# Side-chain swaps in a minibinder against a flavin reductase like domain-containing protein

The target was a flavin reductase like domain-containing protein from Phycisphaerae.

Target sequence: MSEFTPYTQTIHNALRCLPASTFVLTCAHDQYRDGLITKWVQRCSDEPPMLVVAIKKGQAIEPMLRDARAFALCMVPNGDRRMIRLFGRQHEPDDDPFLAAPITTAVTGMPILTQSLAWFDCLLEGHLSPDSDSRLYLGQVVAAHVHPSVSSSLFGSSDSIAPPSHDDLSEKRPRKAKSKSST

Starting binder sequence: GVEELLRELRRLLSPGLANLVLKFVRLMQSAGASDAEIEELLREIIAQRLSGEPGWVVFAFKDRNGNVIYIMVYVPKPEEDAKRYAEQAR

All structures and outcomes described here were computed, and none was measured.

1. Leu27Ile + Glu87Leu lowered predicted affinity relative to the starting binder, the first baseline. Binder Leu27, in helix 2, had rested against target Ala106, while Glu87, in helix 4, had only grazed target Arg69. The new design could not be placed reliably on the target. A β-branched isoleucine may have suited the helix less well than leucine, but the effects of the two swaps could not be separated.

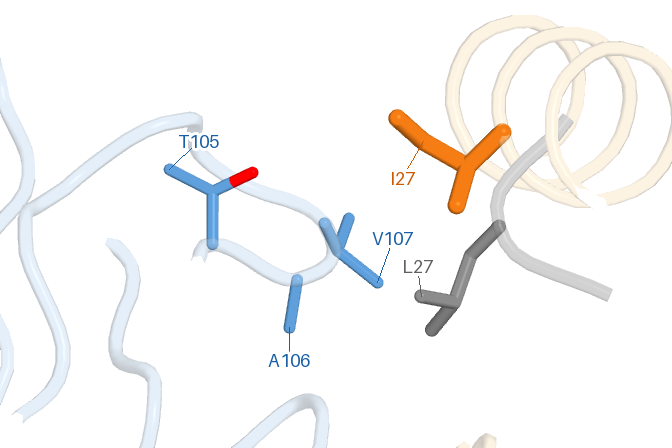
Leu27Ile beside target Thr105, Ala106 and Val107, with the old side chain in gray, the new one in orange and target residues in blue. Throughout, dashed lines are the polar contacts of just the one model drawn; only those that persist from model to model count as bonds in the text.

2. Ile71Phe + Tyr85Gln underperformed the baseline in silico. Binder Ile71, in strand 2, had lightly touched target Val142 and Ala143, and Tyr85, in helix 4, had brushed target Leu123 and Gln140. No dependable complex emerged, and these marginal contacts did not explain the loss.

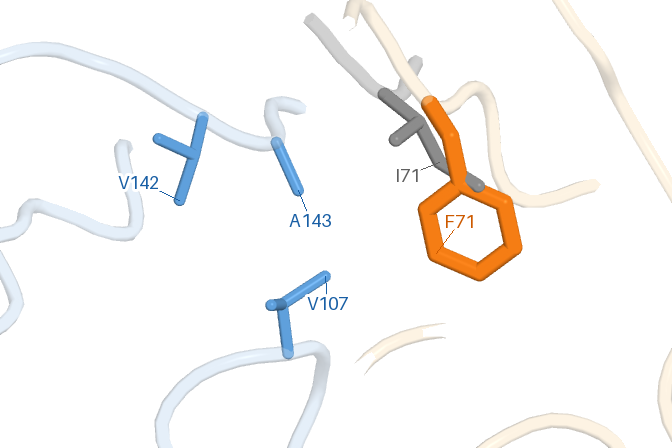
Ile71Phe with target Val107, Val142 and Ala143.

3. With Val68His + Tyr85Gln, computed binding went down. Binder Val68, in strand 2, had made a backbone hydrogen bond to target His145. A side-chain swap need not break such a bond, but the new arrangement was too uncertain to judge. Gln85, shared with the previous design, was also a possible cause.

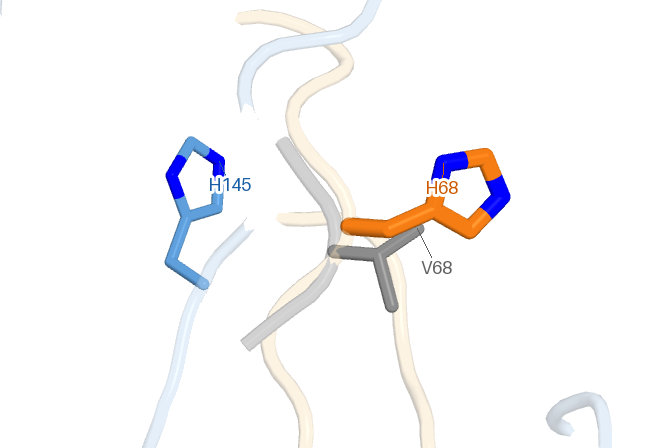
Val68His next to target His145.

4. Asn67Thr + Val68Trp was predicted to diminish binding, so the starting binder remained the baseline. Both strand 2 residues had engaged target His145, Asn67 by packing and Val68 through its backbone. A bulky indole might have disturbed this end of the strand, although there was no trustworthy model of the complex to confirm it.

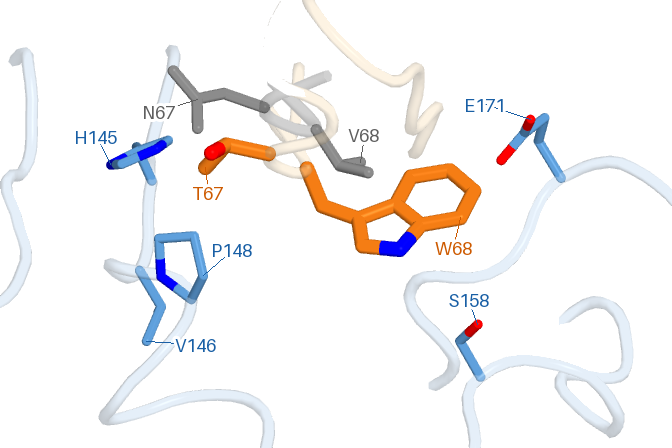
Asn67Thr + Val68Trp near target His145, Val146 and Pro148.

5. Leu27Tyr + Met72Ile raised predicted affinity sharply and became the baseline. Binder Tyr27 lay against target Val107 as well as Ala106. In strand 2, Ile72 kept methionine's backbone hydrogen bond with target Val142 and its packing against Pro49, Val141 and Val142, and added Ala143. The binder shifted, bringing its Ile69 onto target His145 and easing its Lys23 off target Val107. The aromatic ring plausibly covered the nonpolar patch more fully, while isoleucine's preference for strands may have steadied the backbone pairing. Neither swap was tested alone.

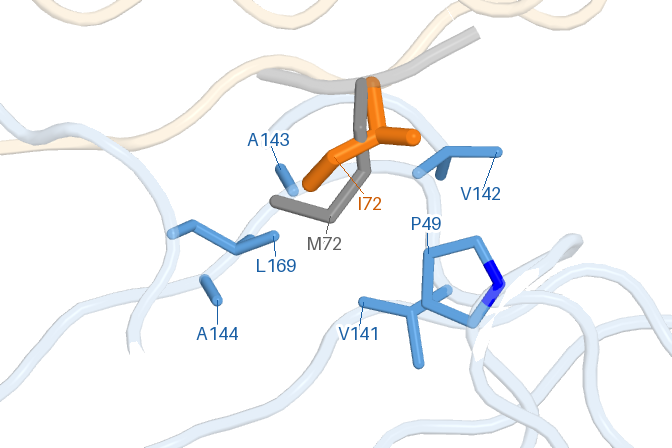
Met72Ile among target Pro49, Val141, Val142 and Ala143.

6. Predicted affinity fell steeply with Tyr27Val + Pro54Gln + Arg90Trp. In the baseline, Tyr27 had covered target Ala106 and Val107, loop residue Pro54 had lacked a stable partner, and terminal Arg90 had sat near the like-charged target Arg69. No reliable binding mode was found. Losing the ring at position 27 was a plausible cause, though the other swaps could have contributed.

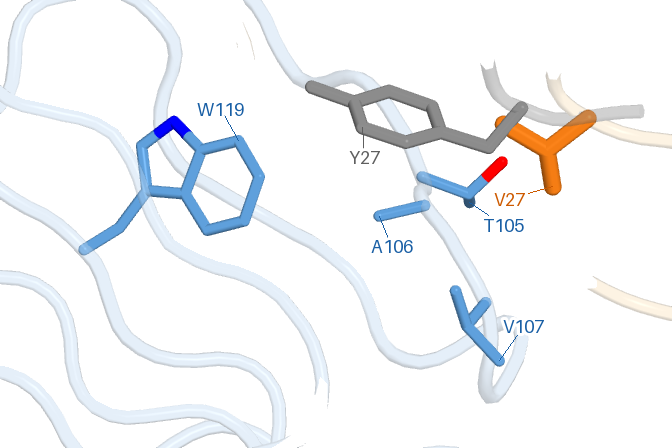
Tyr27Val with target Thr105, Ala106, Val107 and Trp119.

7. Glu44Leu + Val57Ile + Ile69Arg left computed binding about the same and was not kept. Binder Ile69 had packed against target Trp119 and His145, whereas its arginine replacement only skimmed Ala144 and His145. Binder Asn67 also lost its packing as the complex shifted. Leu44, in helix 3, grazed target Ala177, and Ile57, in strand 1, made no lasting contact. Side-chain packing around target His145 therefore seemed to have some latitude.

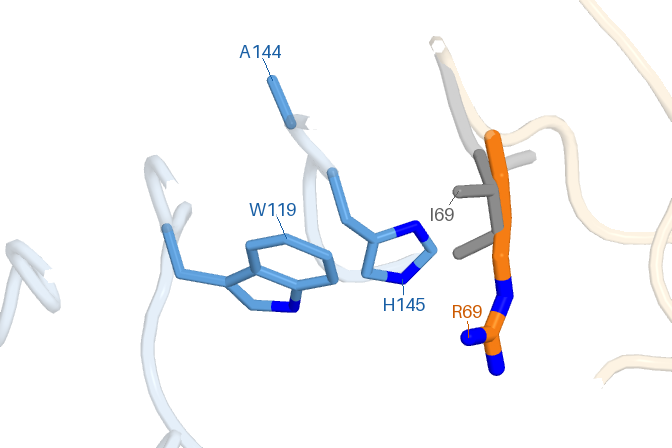
Ile69Arg beside target Trp119, Ala144 and His145.

8. Val57Asp + Arg90Tyr outperformed the baseline in silico and was carried forward. Neither new residue held a steady contact, whereas Val57 had brushed target Lys176 and Arg90 had been close to target Arg69. The binder moved, settling its Tyr85 against target Leu123. Relief of repulsion between the arginines was a reasonable explanation, but this design did not isolate it.

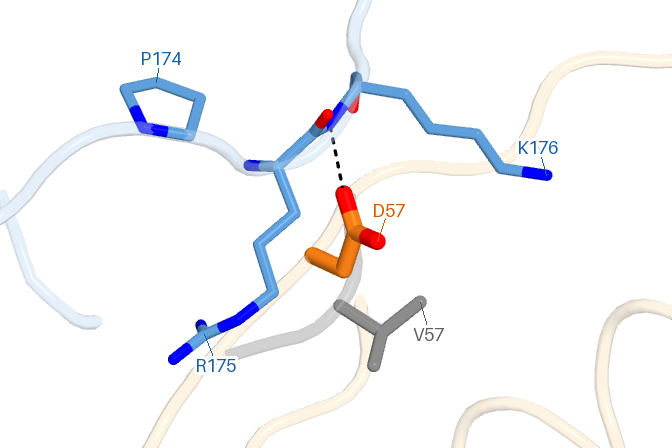
Val57Asp with target Pro174, Arg175 and Lys176.

9. Predicted affinity was lower for Lys23Thr + Phe59Tyr, and the baseline stood. In helix 2, Thr23 packed against target Val107, which lysine had scarcely reached, while position 59 in strand 1 stayed out of contact. The binder shifted so that its Tyr90 met target Leu123, its Gln88 left that residue, and its Glu87 lost both packing and a salt bridge with target Arg69. The rearrangement along helix 4 may have outweighed the local gain.

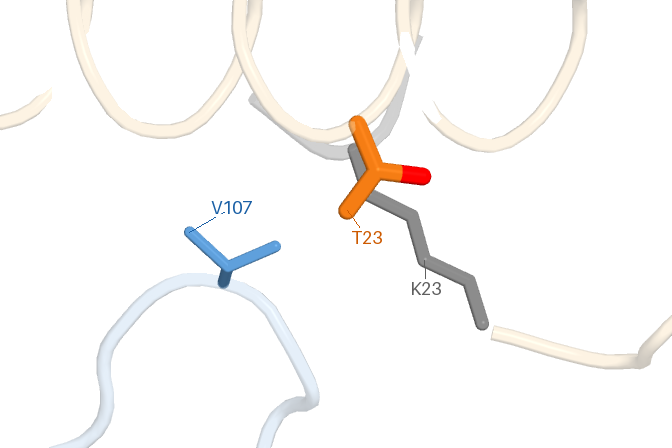
Lys23Thr next to target Val107.

10. Leu20Trp + Trp56Tyr + Ile69Val sent computed binding far down. In helix 2, Trp20 extended leucine's contact with target Leu123 to Val107 and Val142. In strand 1, Tyr56 retained target Glu47 and Pro48 but lost Pro49, while binder Val69 kept target Trp119 but lost His145. Binder Tyr85 also parted from target Leu123 and Gln140, and Glu87 stopped packing against target Arg69. One reading was that the large Trp20 gained its contacts by displacing helix 4.

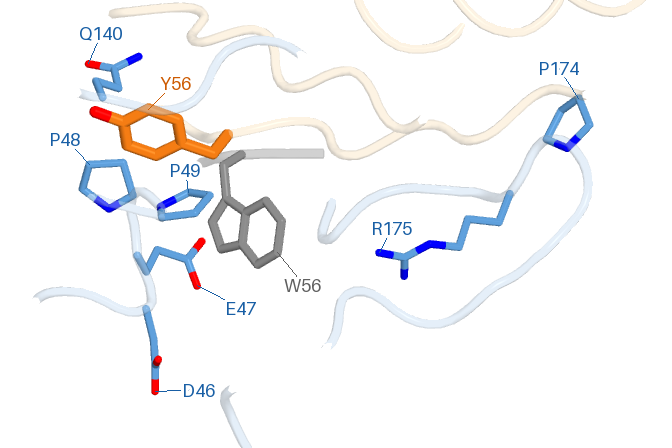
Trp56Tyr near target Asp46, Glu47, Pro48 and Pro49.

11. Phe24Ala + Trp56Asn + Asp57Val was predicted to boost binding and became the baseline. Binder Trp56 had lain across target Glu47, Pro48 and Pro49; Asn56 kept Glu47 and hydrogen-bonded to the backbone of Asp46. In helix 2, Ala24 held target Val107 but gave up Val142, and the restored Val57 had no stable partner. In the shifted complex, binder Leu20, Tyr74 and Arg84 gained packing against target Val142, Glu47 and Pro48, respectively, while binder Ile72 left Val141 and Tyr85 left Leu123. Smaller side chains may have allowed better seating, with the asparagine amide suiting the loop's polar backbone.

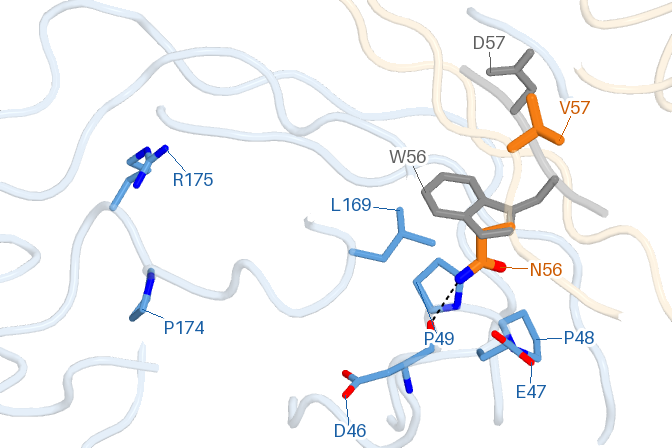
Trp56Asn + Asp57Val with target Asp46, Glu47, Pro48 and Pro49.

12. Ala24Val + Arg84Tyr + Gln88His roughly matched the baseline in silico and was not adopted. Val24 still touched target Val107. In helix 4, Tyr84 lost arginine's salt bridge to target Glu125 and its contact with Pro48, but kept the hydrogen bond to Gln140 and packed against it. His88 retained target Leu123, reached Arg69 and bonded to the Leu124 backbone, while binder Glu87 ceased packing against Arg69. Gains and losses may have cancelled.

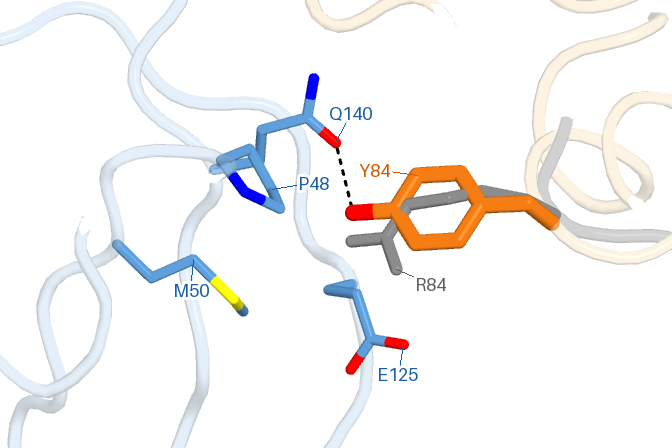
Arg84Tyr among target Pro48, Met50, Glu125 and Gln140.

13. Leu20Val + Arg84Tyr made little difference to predicted affinity, leaving the baseline in place. The shorter Val20 reached target Leu123 but no longer Val142, and Tyr84 again bonded to and lay against target Gln140. This second tie suggested that the salt bridge to target Glu125 was dispensable.

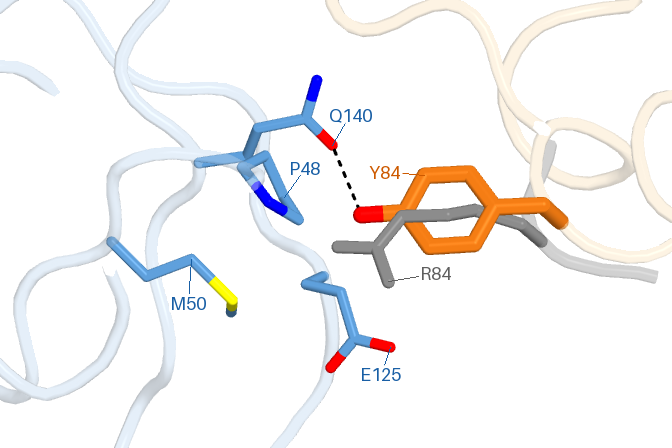
Arg84Tyr shown with target Pro48, Met50, Glu125 and Gln140.

14. Computed binding held about level with Gln29Arg + Glu87Lys, which was not retained. Position 29, in helix 2, had no persistent contact before or after. Lys87 still packed against target Arg69 but replaced a salt bridge with neighbouring positive charges. Tolerance of this reversal implied that the ion pair contributed little, perhaps because water screened it.

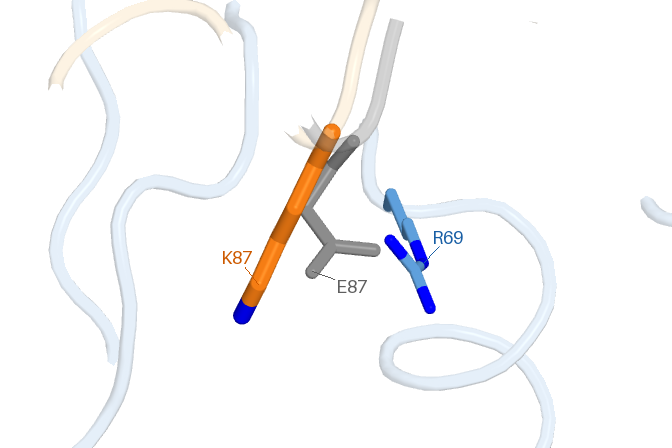
Glu87Lys beside target Arg69.

15. With Arg84Ile + Tyr85Phe, predicted affinity fell. Both original helix 4 residues had hydrogen-bonded to target Gln140, which neither nonpolar side chain could do. Ile84 also lost target Pro48 and Glu125, and Phe85 merely brushed Gln140. As the binder shifted, its Glu87 and Gln88 lost their holds on target Arg69 and Leu123. The bonds to Gln140 probably helped to position the helix, though their separate contributions were unresolved.

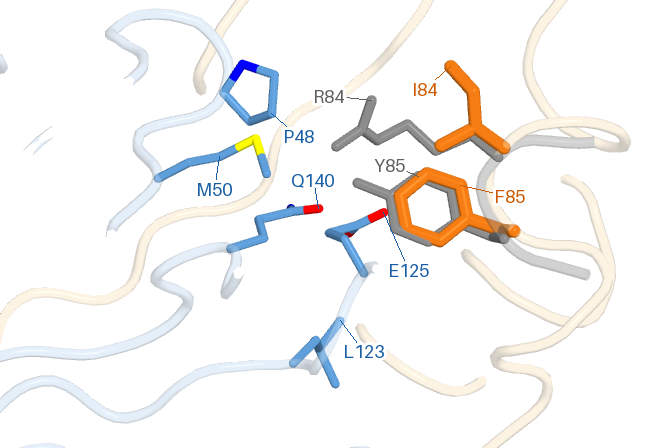
Arg84Ile + Tyr85Phe near target Pro48, Leu123, Glu125 and Gln140.

16. Ala60Met + Arg84Lys + Glu87Asp performed much like the baseline in silico and did not replace it. Position 60, in strand 1, remained without a steady contact. Lys84 lost target Pro48 but preserved the salt bridge to Glu125 and the hydrogen bond to Gln140, while Asp87 still paired with target Arg69. Conserving the charges apparently conserved the polar interactions.

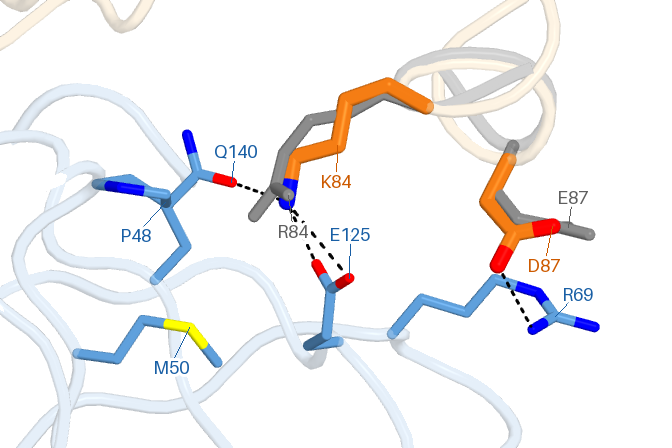
Arg84Lys + Glu87Asp with target Pro48, Arg69, Glu125 and Gln140.

17. Arg84His + Glu87Ala + Gln88Arg left predicted affinity essentially unchanged and was not kept. His84 maintained contact with target Pro48 and the bond to Gln140, Ala87 hardly reached target Arg69, and Arg88 stayed against target Leu123. A shift brought binder Tyr90 onto target Arg69. Both helix 4 salt bridges vanished without a net penalty, suggesting that hydrogen bonding and packing mattered more.

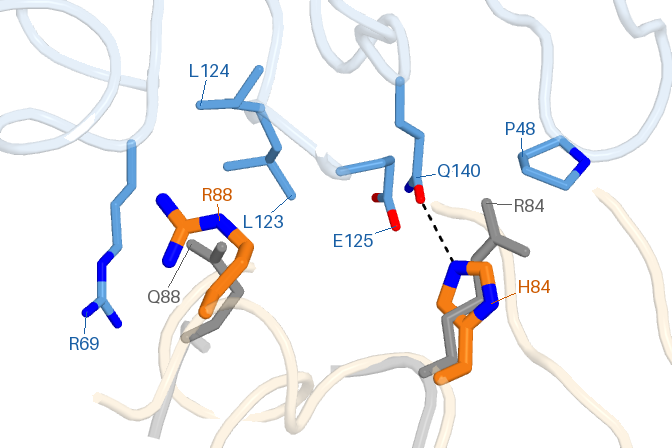
Arg84His + Gln88Arg near target Pro48, Arg69, Leu123, Glu125 and Gln140, with the old binder superimposed on the new pose.

Design 11 was the best overall, with a confidently modelled interface and far higher predicted affinity than the start. It carried Phe24Ala + Leu27Tyr + Trp56Asn + Met72Ile + Arg90Tyr.

Final binder sequence: GVEELLRELRRLLSPGLANLVLKAVRYMQSAGASDAEIEELLREIIAQRLSGEPGNVVFAFKDRNGNVIYIIVYVPKPEEDAKRYAEQAY

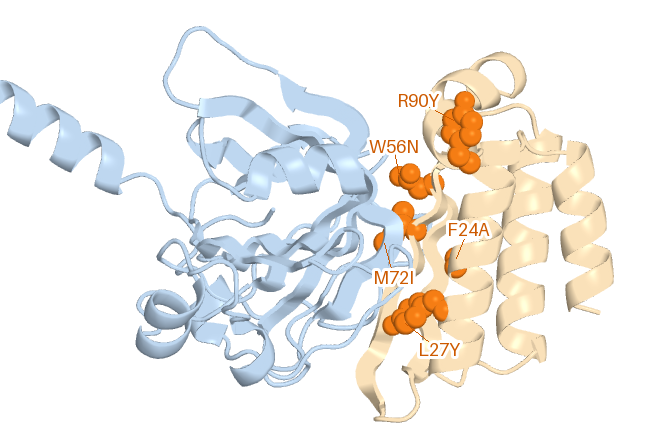
The whole final complex, with the target in pale blue, the binder in pale orange and side chains that differ from the start as orange spheres.

The predictions favored a binder whose strand 2 ran along target residues 142 to 145, held by backbone hydrogen bonds from Val68, Tyr70 and Ile72. The largest gain paired a β-branched hydrophobic residue at binder position 72 with an aromatic one at 27, over target Ala106 and Val107. Further gains, also from combined swaps, came with a small residue at 24, a compact hydrogen-bonding residue at 56 facing the target's Asp46 loop, and an uncharged tyrosine at 90.

On helix 4, the predictions favored hydrogen bonds to target Gln140, supplied by Tyr85 and by arginine, lysine, tyrosine or histidine at 84, together with a residue at 88 able to pack against target Leu123. Charge at 84 and 87 appeared secondary. They disfavored designs with isoleucine or valine at 27, histidine or tryptophan at 68, tryptophan at 20, glutamine at 85, or nonpolar residues at both 84 and 85, although none of these swaps was examined alone.